Mutating an antibody Fv against a bacterial DUF2023 domain-containing protein

Target sequence: MKVFNHHLYEYEKGLRNLILHTTKSKHQDFMVRRLENKQIAYVIYPVSAKKINIFFGDQNCIEVIKKINKADLKAYTDEEDFILGIMLGYDRLKQCERYLQRKDQKAELKAV

Starting Fv: VH: EVTLKESGPALVKPTQTLTLTCTFSGFSLSTKMGVVGWIRQPPGKALEWLANIYRFNSEKYNPSLKNRLTISKDTSKNQVVLTMTNMDPVDTATYYCAREEDEVEEVWGQGTMVTVSS VL: DIQMTQSPSSLSASVGDRVTITCLASEDIYELLAWYQQKPGKAPKLLIYAANKLASGVPSRFSGSGSGTDYTLTISSLQPEDFATYYCQQFFSLPDTFGGGTKVEIK

This is the structural model for those sequences.
Amino acid sequence: MKVFNHHLYEYEKGLRNLILHTTKSKHQDFMVRRLENKQIAYVIYPVSAKKINIFFGDQNCIEVIKKINKADLKAYTDEEDFILGIMLGYDRLKQCERYLQRKDQKAELKAV
Amino acid sequence: EVTLKESGPALVKPTQTLTLTCTFSGFSLSTKMGVVGWIRQPPGKALEWLANIYRFNSEKYNPSLKNRLTISKDTSKNQVVLTMTNMDPVDTATYYCAREEDEVEEVWGQGTMVTVSS
Amino acid sequence: DIQMTQSPSSLSASVGDRVTITCLASEDIYELLAWYQQKPGKAPKLLIYAANKLASGVPSRFSGSGSGTDYTLTISSLQPEDFATYYCQQFFSLPDTFGGGTKVEIK
């Protein structure tokens, strides 16, 4: 609850454009109510029986997440992972390095 | 000023489907919906939540009503619609729509009494 | 589902009395509780949100308190316009659930 409220404060201050928050499923209804009342776009994916991932923020960012439409972040393609890292506000150069490393690892496995 | 008004039949026969409409004034559902819900109150009894409709999420229903409920919106008419199937005399109640927005703002309609009898 | 047990179901009081109404939740609701006033033939009116926050336009004689599972609405000095039925509602987890109500009547 406190972490969600802090993320929401940061978004409303304009410090972030997209938030990814992993939390207990039992908090889902409260977060939905809060985000709906503030007119903030979001999407929710299950992580396990007791945990969810909630993305909230800019409507265009949320539409990109919905277009990807994958509950498991490990199933993101290298391109999708890069897009997510940029939208979350991660360092652009480190995200480029991560992308290239992931592509190099996959090319190496495919050659075997 | 935001206002809500429920409309629908005052009398419904058992087994029939009830359709209730909530009409909004003072804002547009297409831009600033908030959370819109339906709540009922049998005569002399406590309030019971029925359904919510959201801007960004799927509709939610009271599971005690066994999939009898459908809530939808018509943004062109600025309306929210509740449908309840297989009506029974125990469903006799005043039906309210309500909207919440921005932390503490909550507006209720005046309610519509629905009697279910032969 | 989270059950709300409200007590008393009714009470009689005089103008000027201090009135206390309680709600017990079947599990922790994290102060996500609202109090409503309802007069005959009217829709409920929000009095208190999030356990202790006074809604706009509500007189300061109304106050809410509590945490965990135990919540209280207090009217410090009852006025003639306060004779009504009062409900608590939890909004932590769907389905939203209401207390059975407390009818406050003139003595």

The site centres on a helical stretch of the target from K26 to N37, with M1 nearby, and continues through the Q39 to A41 loop into strand residue Y42. The light chain covers the K26 end, the heavy chain covers E36 and the loop, and both meet R33. Binder residues are marked heavy or light and numbered sequentially along each chain; unmarked residues belong to the target.

All structures and effects on binding are a prediction model's plausible guesses, and none has been measured. Each mutant is compared with its parent, the best design so far.

Problem. How does predicted binding shift, if at all, with heavy G34L?

Solution. It shifts sharply downward, and the parent stays. This CDR-H1 glycine lies at the edge of E36 and Q39, and with leucine the complex cannot be placed reliably. There may be no room for a large side chain, or the loop may need glycine's backbone freedom.

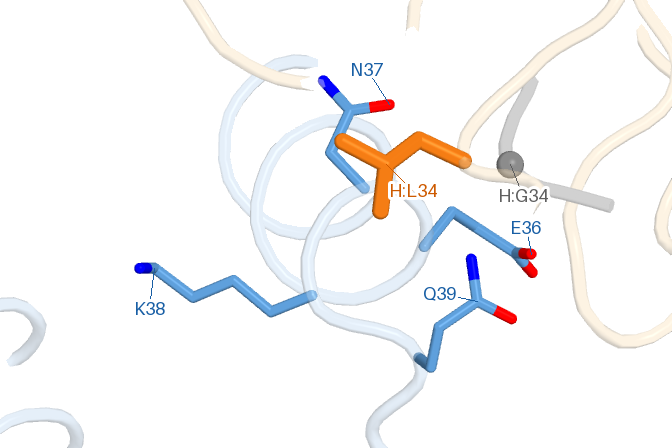
Heavy G34L laid onto the parent's pose near E36, N37, K38 and Q39, with the old residue gray, the new one orange and the target's residues blue. Each close-up shows one of several predicted models, with close polar atoms joined by dashes; the text follows the consensus of the predictions, so the two can differ.

Problem. Is complex formation favoured or disfavoured by heavy R55F with light F91Y?

Solution. Favoured, in the prediction, and both mutations carry forward. In CDR-H2, heavy F55 keeps the backbone hydrogen bond to E36 and rests against Q39, where arginine made a hydrogen bond. In CDR-L3, light Y91 largely withdraws from R33. Heavy T31 and M33 gain backbone hydrogen bonds to Q39, heavy V35 moves from E36 to N37, and heavy N57 releases E36 and Y42. A better fit around Q39 is plausible, but neither mutation can be credited alone.

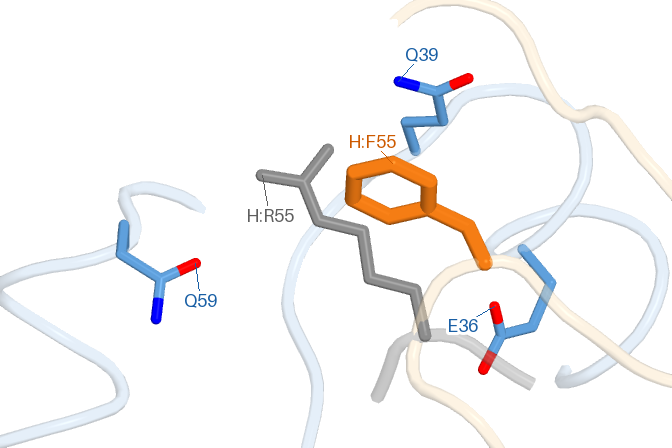
Heavy R55F with target E36, Q39 and Q59.

Problem. Does light F92L reduce predicted affinity?

Solution. No, it leaves it about as it is, and is not kept. The CDR-L3 phenylalanine lies against M1, K26 and H27. The smaller leucine retains only H27 of these, but adds a main-chain hydrogen bond with F30, while light Y91 also settles against F30. The gains may offset the losses.

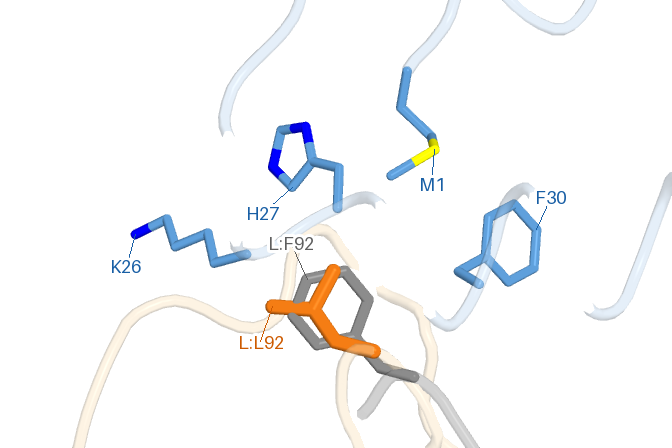
Light F92L with target M1, K26, H27 and F30.

Problem. What consequence does heavy F56N have for binding?

Solution. Predicted binding becomes much weaker, so phenylalanine stays. This CDR-H2 ring spreads across E36, Q39, I40, A41 and Y42. A small polar amide probably replaces that surface poorly, although the mutant gives no dependable structure in which to check.

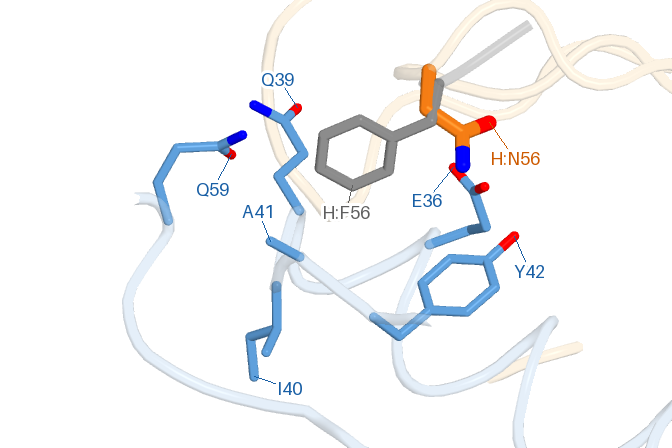
Heavy F56N laid onto the parent's pose, with target E36, Q39, I40, A41, Y42 and Q59.

Problem. Does heavy K32R with light L94Y strengthen binding?

Solution. No, modelled binding gets weaker, and both are dropped. Heavy position 32, in CDR-H1, only grazes Q39 with either side chain. In CDR-L3, light Y94 keeps leucine's packing and backbone hydrogen bond with D29, and adds packing and a hydrogen bond with R33. These added contacts do not explain the decline, which could come from either mutation.

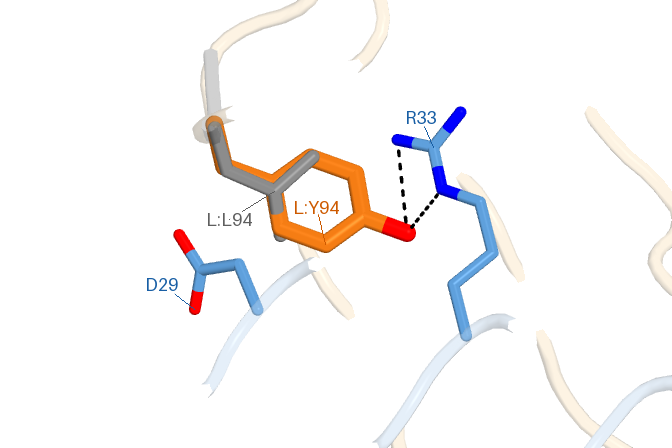
Light L94Y with target D29 and R33.

Problem. Which way, if either, does binding shift with heavy Y54R and light S93H?

Solution. It is predicted to shift far downward, and the parent stands. Heavy Y54 in CDR-H2 covers V32 and E36, whereas arginine keeps only E36. In CDR-L3, light H93 hydrogen bonds to D29, which serine hardly reached, and heavy G34 and N57 gain backbone hydrogen bonds. Uncovering nonpolar V32 may outweigh these additions, though the pairing leaves the cause uncertain.

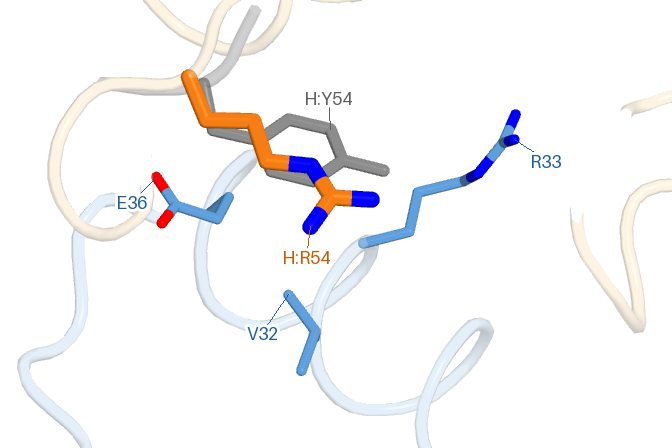
Heavy Y54R with target V32, R33 and E36.

Problem. Is complex formation favoured or disfavoured by heavy F56T?

Solution. Neither; computed formation is essentially unaffected, and the parent stays. Threonine gives up the ring's contacts from Q39 to Y42, but holds E36 and adds a hydrogen bond to it. Light Y91 also gains contacts with F30 and R33. The ring is therefore replaceable, and threonine's branched, partly nonpolar shape may suit this spot better than asparagine does.

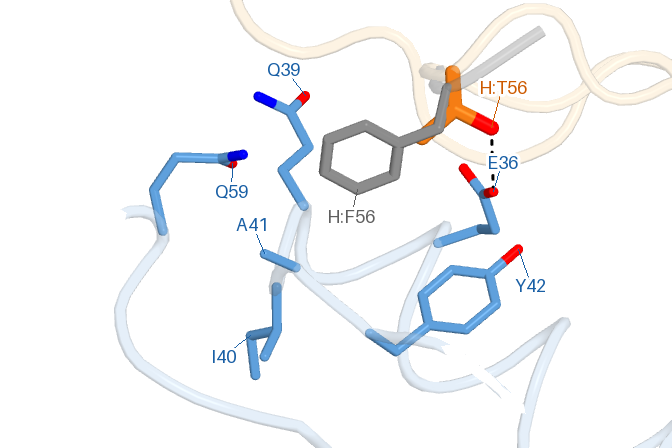
Heavy F56T with target E36, Q39, I40, A41, Y42 and Q59.

Problem. Does light Y30D reduce affinity?

Solution. No, expected affinity is about the same, and tyrosine is retained. This CDR-L1 ring leans on M1 and H27 and hydrogen bonds to K26, while the short aspartate merely brushes M1 and H27. Those contacts may be worth little, or new packing of light Y91 against F30 may compensate.

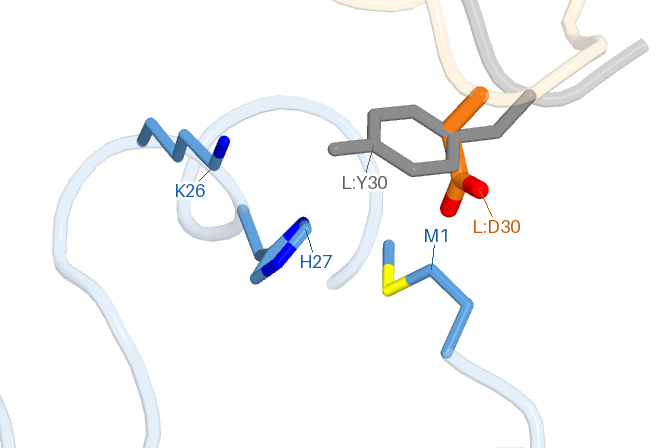
Light Y30D with target M1, K26 and H27.

Problem. What does heavy V35I do to binding?

Solution. Nothing appreciable is predicted, so valine remains. In CDR-H1, isoleucine's extra carbon extends contact from N37 to R33 and E36 as well, while heavy D102 loses its backbone hydrogen bond to N37. The added bulk seems to fit without bringing a net benefit.

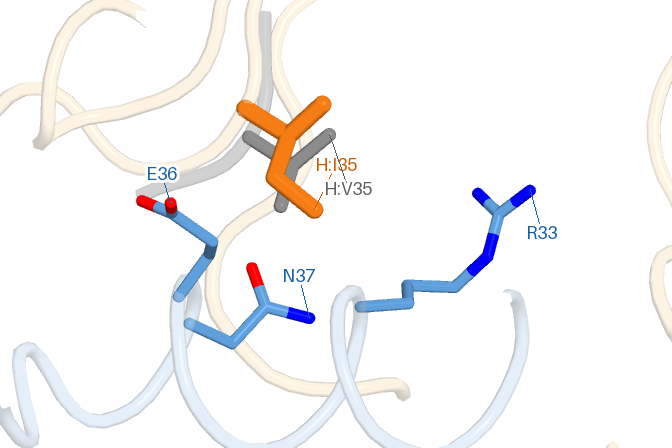
Heavy V35I with target R33, E36 and N37.

Problem. Does heavy D102F strengthen binding?

Solution. No, modelled binding stays about the same, and the parent is unchanged. This CDR-H3 residue trades a salt bridge with K38 for packing against it, keeping the backbone hydrogen bond to N37. Lysine offers both a charged tip and a hydrocarbon stem, which may be why either partner serves.

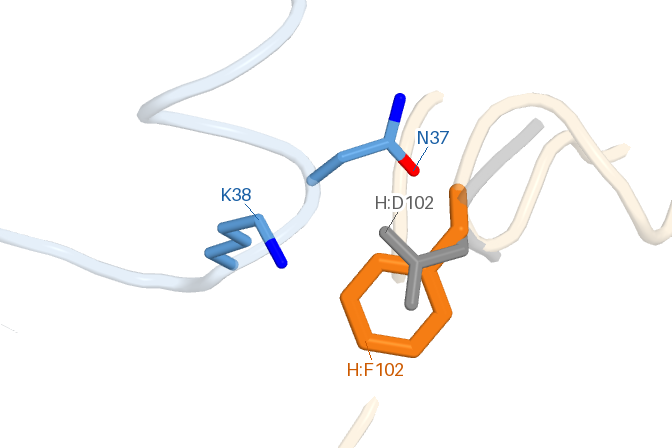
Heavy D102F with target N37 and K38.

Problem. How does predicted binding shift, if at all, with light F92Y?

Solution. It shifts upward, and this mutant becomes the parent. Phenylalanine could only pack against M1, K26 and H27. Tyrosine lies against M1, H27 and F30, and hydrogen bonds to H27 and the backbone of K26. Since leucine made no difference here, the likely advantage is a ring that also carries a well-placed hydroxyl.

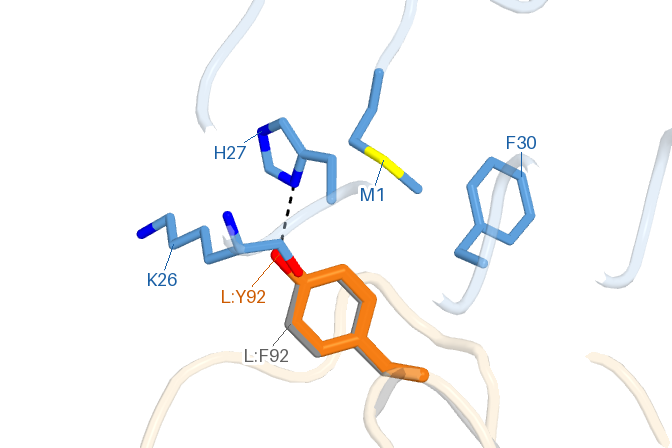
Light F92Y with target M1, K26, H27 and F30.

Problem. Is complex formation favoured or disfavoured by heavy F56L with light Y30N?

Solution. Disfavoured, as computed, so neither is kept. Heavy L56 holds E36 and Y42 but loses Q39, I40 and A41. Light N30 gives up K26 and H27 and scarcely reaches M1, and light Y92 loses its bond to the K26 backbone. Each mutated position has tolerated a smaller residue, so the cost may lie in these particular side chains or in loosening both ends of the site together.

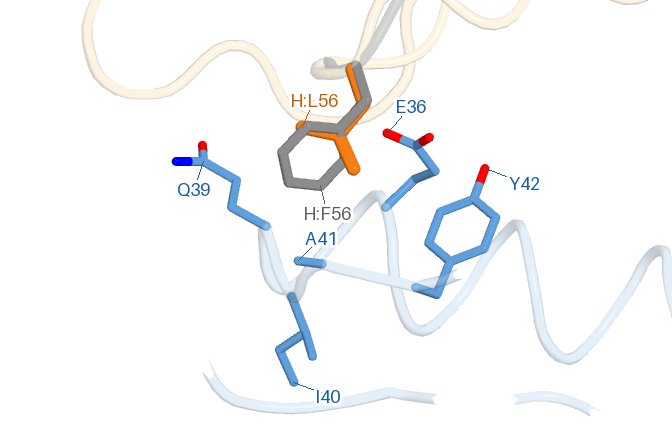
Heavy F56L with target E36, Q39, I40, A41 and Y42.

Problem. Does light S93G reduce predicted affinity?

Solution. No, it leaves it much as it is, and serine stays. Both residues make only glancing contact with D29, so the serine side chain appears to contribute little. Heavy Y54 gains packing against R33 without evident benefit.

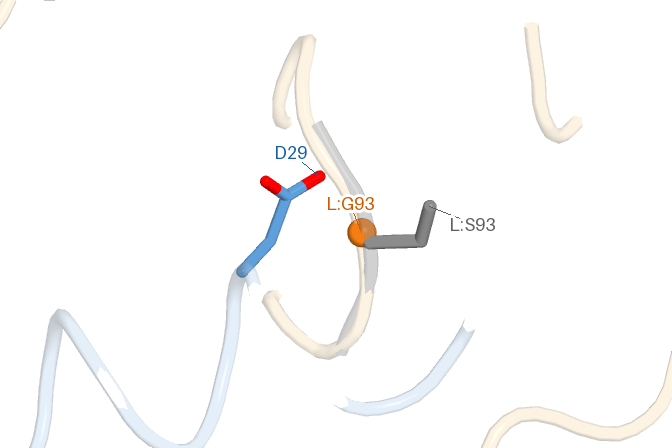
Light S93G with target D29.

Problem. What consequence do heavy F55Q and heavy E100Q together have for binding?

Solution. None of note in the prediction, and the parent remains. Heavy Q55 loses the packing against Q39 but keeps the backbone hydrogen bond to E36. In CDR-H3, heavy Q100 sheds the charge, still hydrogen bonds to N37 and now packs there too. Heavy V35 and N57 regain E36 as heavy T31 releases Q39. Preserved hydrogen bonding may explain the tolerance, although opposing effects could also cancel.

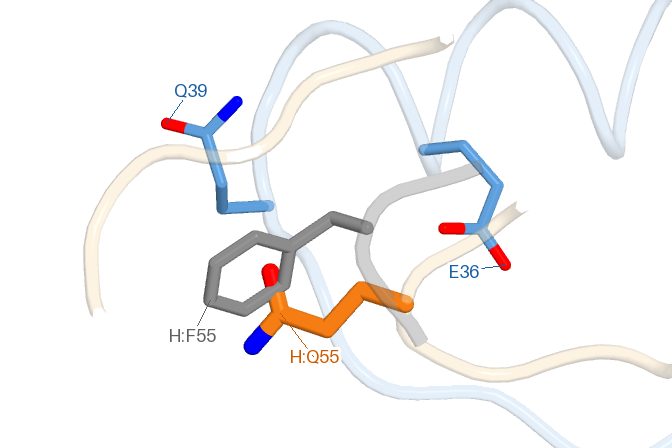
Heavy F55Q with target E36 and Q39.

Problem. Does heavy F56N strengthen binding now that the parent carries light Y92?

Solution. No, predicted binding gets weaker, and phenylalanine again stays. This time there is a structure to read: asparagine holds E36 and hydrogen bonds to E36 and Y42, but loses the packing from Q39 to Y42. Threonine lost that packing without penalty, so the amide itself may be at fault, perhaps because its new bonds do not repay the cost of leaving water.

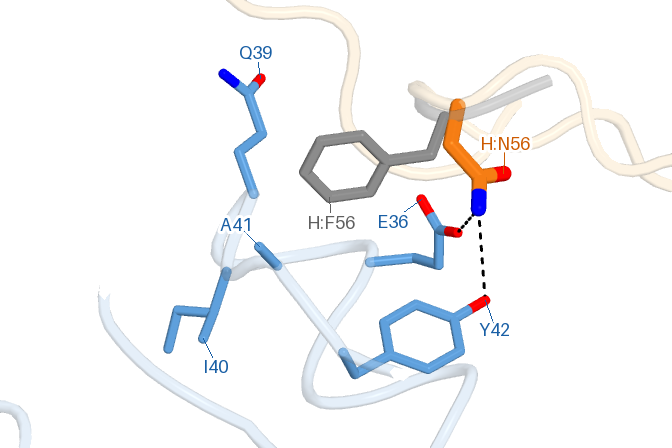
Heavy F56N with target E36, Q39, I40, A41 and Y42.

Problem. Which way, if either, does binding shift with heavy E105F?

Solution. Modelled binding shifts upward, and the mutation is kept. The CDR-H3 glutamate has no lasting target contact, and phenylalanine only skims R33. Elsewhere, heavy E103 gains packing against R33 and R34, heavy V35 gains E36, and heavy D102 loses its backbone hydrogen bond to N37. The effect is probably indirect, with the new ring or the removed charge helping the loop settle against the helix.

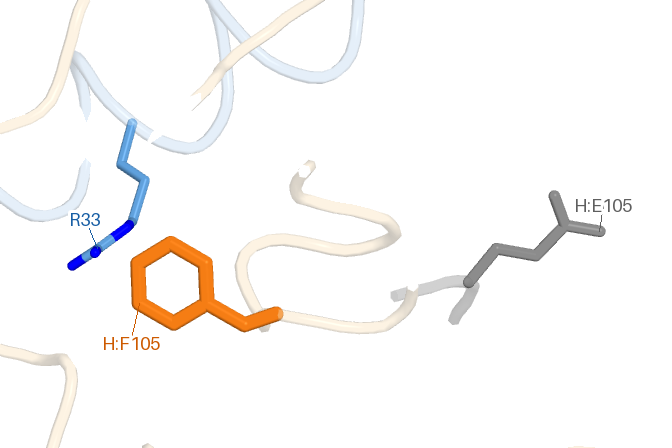
Heavy E105F with target R33, the parent laid onto the mutant's pose.

The best design carries heavy R55F and E105F with light F91Y and F92Y. It is predicted to bind far better than the start, through a confidently modelled interface.

Its sequences: VH: EVTLKESGPALVKPTQTLTLTCTFSGFSLSTKMGVVGWIRQPPGKALEWLANIYFFNSEKYNPSLKNRLTISKDTSKNQVVLTMTNMDPVDTATYYCAREEDEVFEVWGQGTMVTVSS VL: DIQMTQSPSSLSASVGDRVTITCLASEDIYELLAWYQQKPGKAPKLLIYAANKLASGVPSRFSGSGSGTDYTLTISSLQPEDFATYYCQQYYSLPDTFGGGTKVEIK

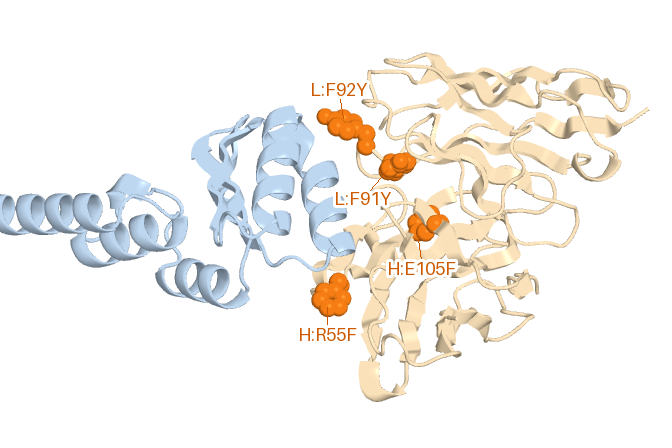
The whole final complex, with the target pale blue, the binder pale orange and the side chains that differ from the start as orange spheres.

At the K26 end of the site, the predictions favour tyrosine at light 92, combining packing against H27 and F30 with hydrogen bonds to H27 and the K26 backbone. Light L32 and L94 supply nonpolar contact with F30 and D29, while light Y30 can give way to aspartate.

Along the rest of the helix, the favoured design meets positive charge with acids: light D96 and heavy E100 pair with R33, and heavy E103 with R34. Acids are not needed everywhere, however. Heavy 100 accepts glutamine in a double mutant, heavy 102 accepts phenylalanine, and heavy 105 prefers phenylalanine to glutamate despite hardly meeting the target.

Around V32, E36 and the following loop, the predictions favour the aromatic run of heavy Y54, F55 and F56, supported by valine or isoleucine at heavy 35. Threonine is a workable alternative at heavy 56. They argue against asparagine there and against leucine in place of heavy G34. They also disfavour heavy Y54R with light S93H, heavy K32R with light L94Y, and heavy F56L with light Y30N, although these are judged only as pairs.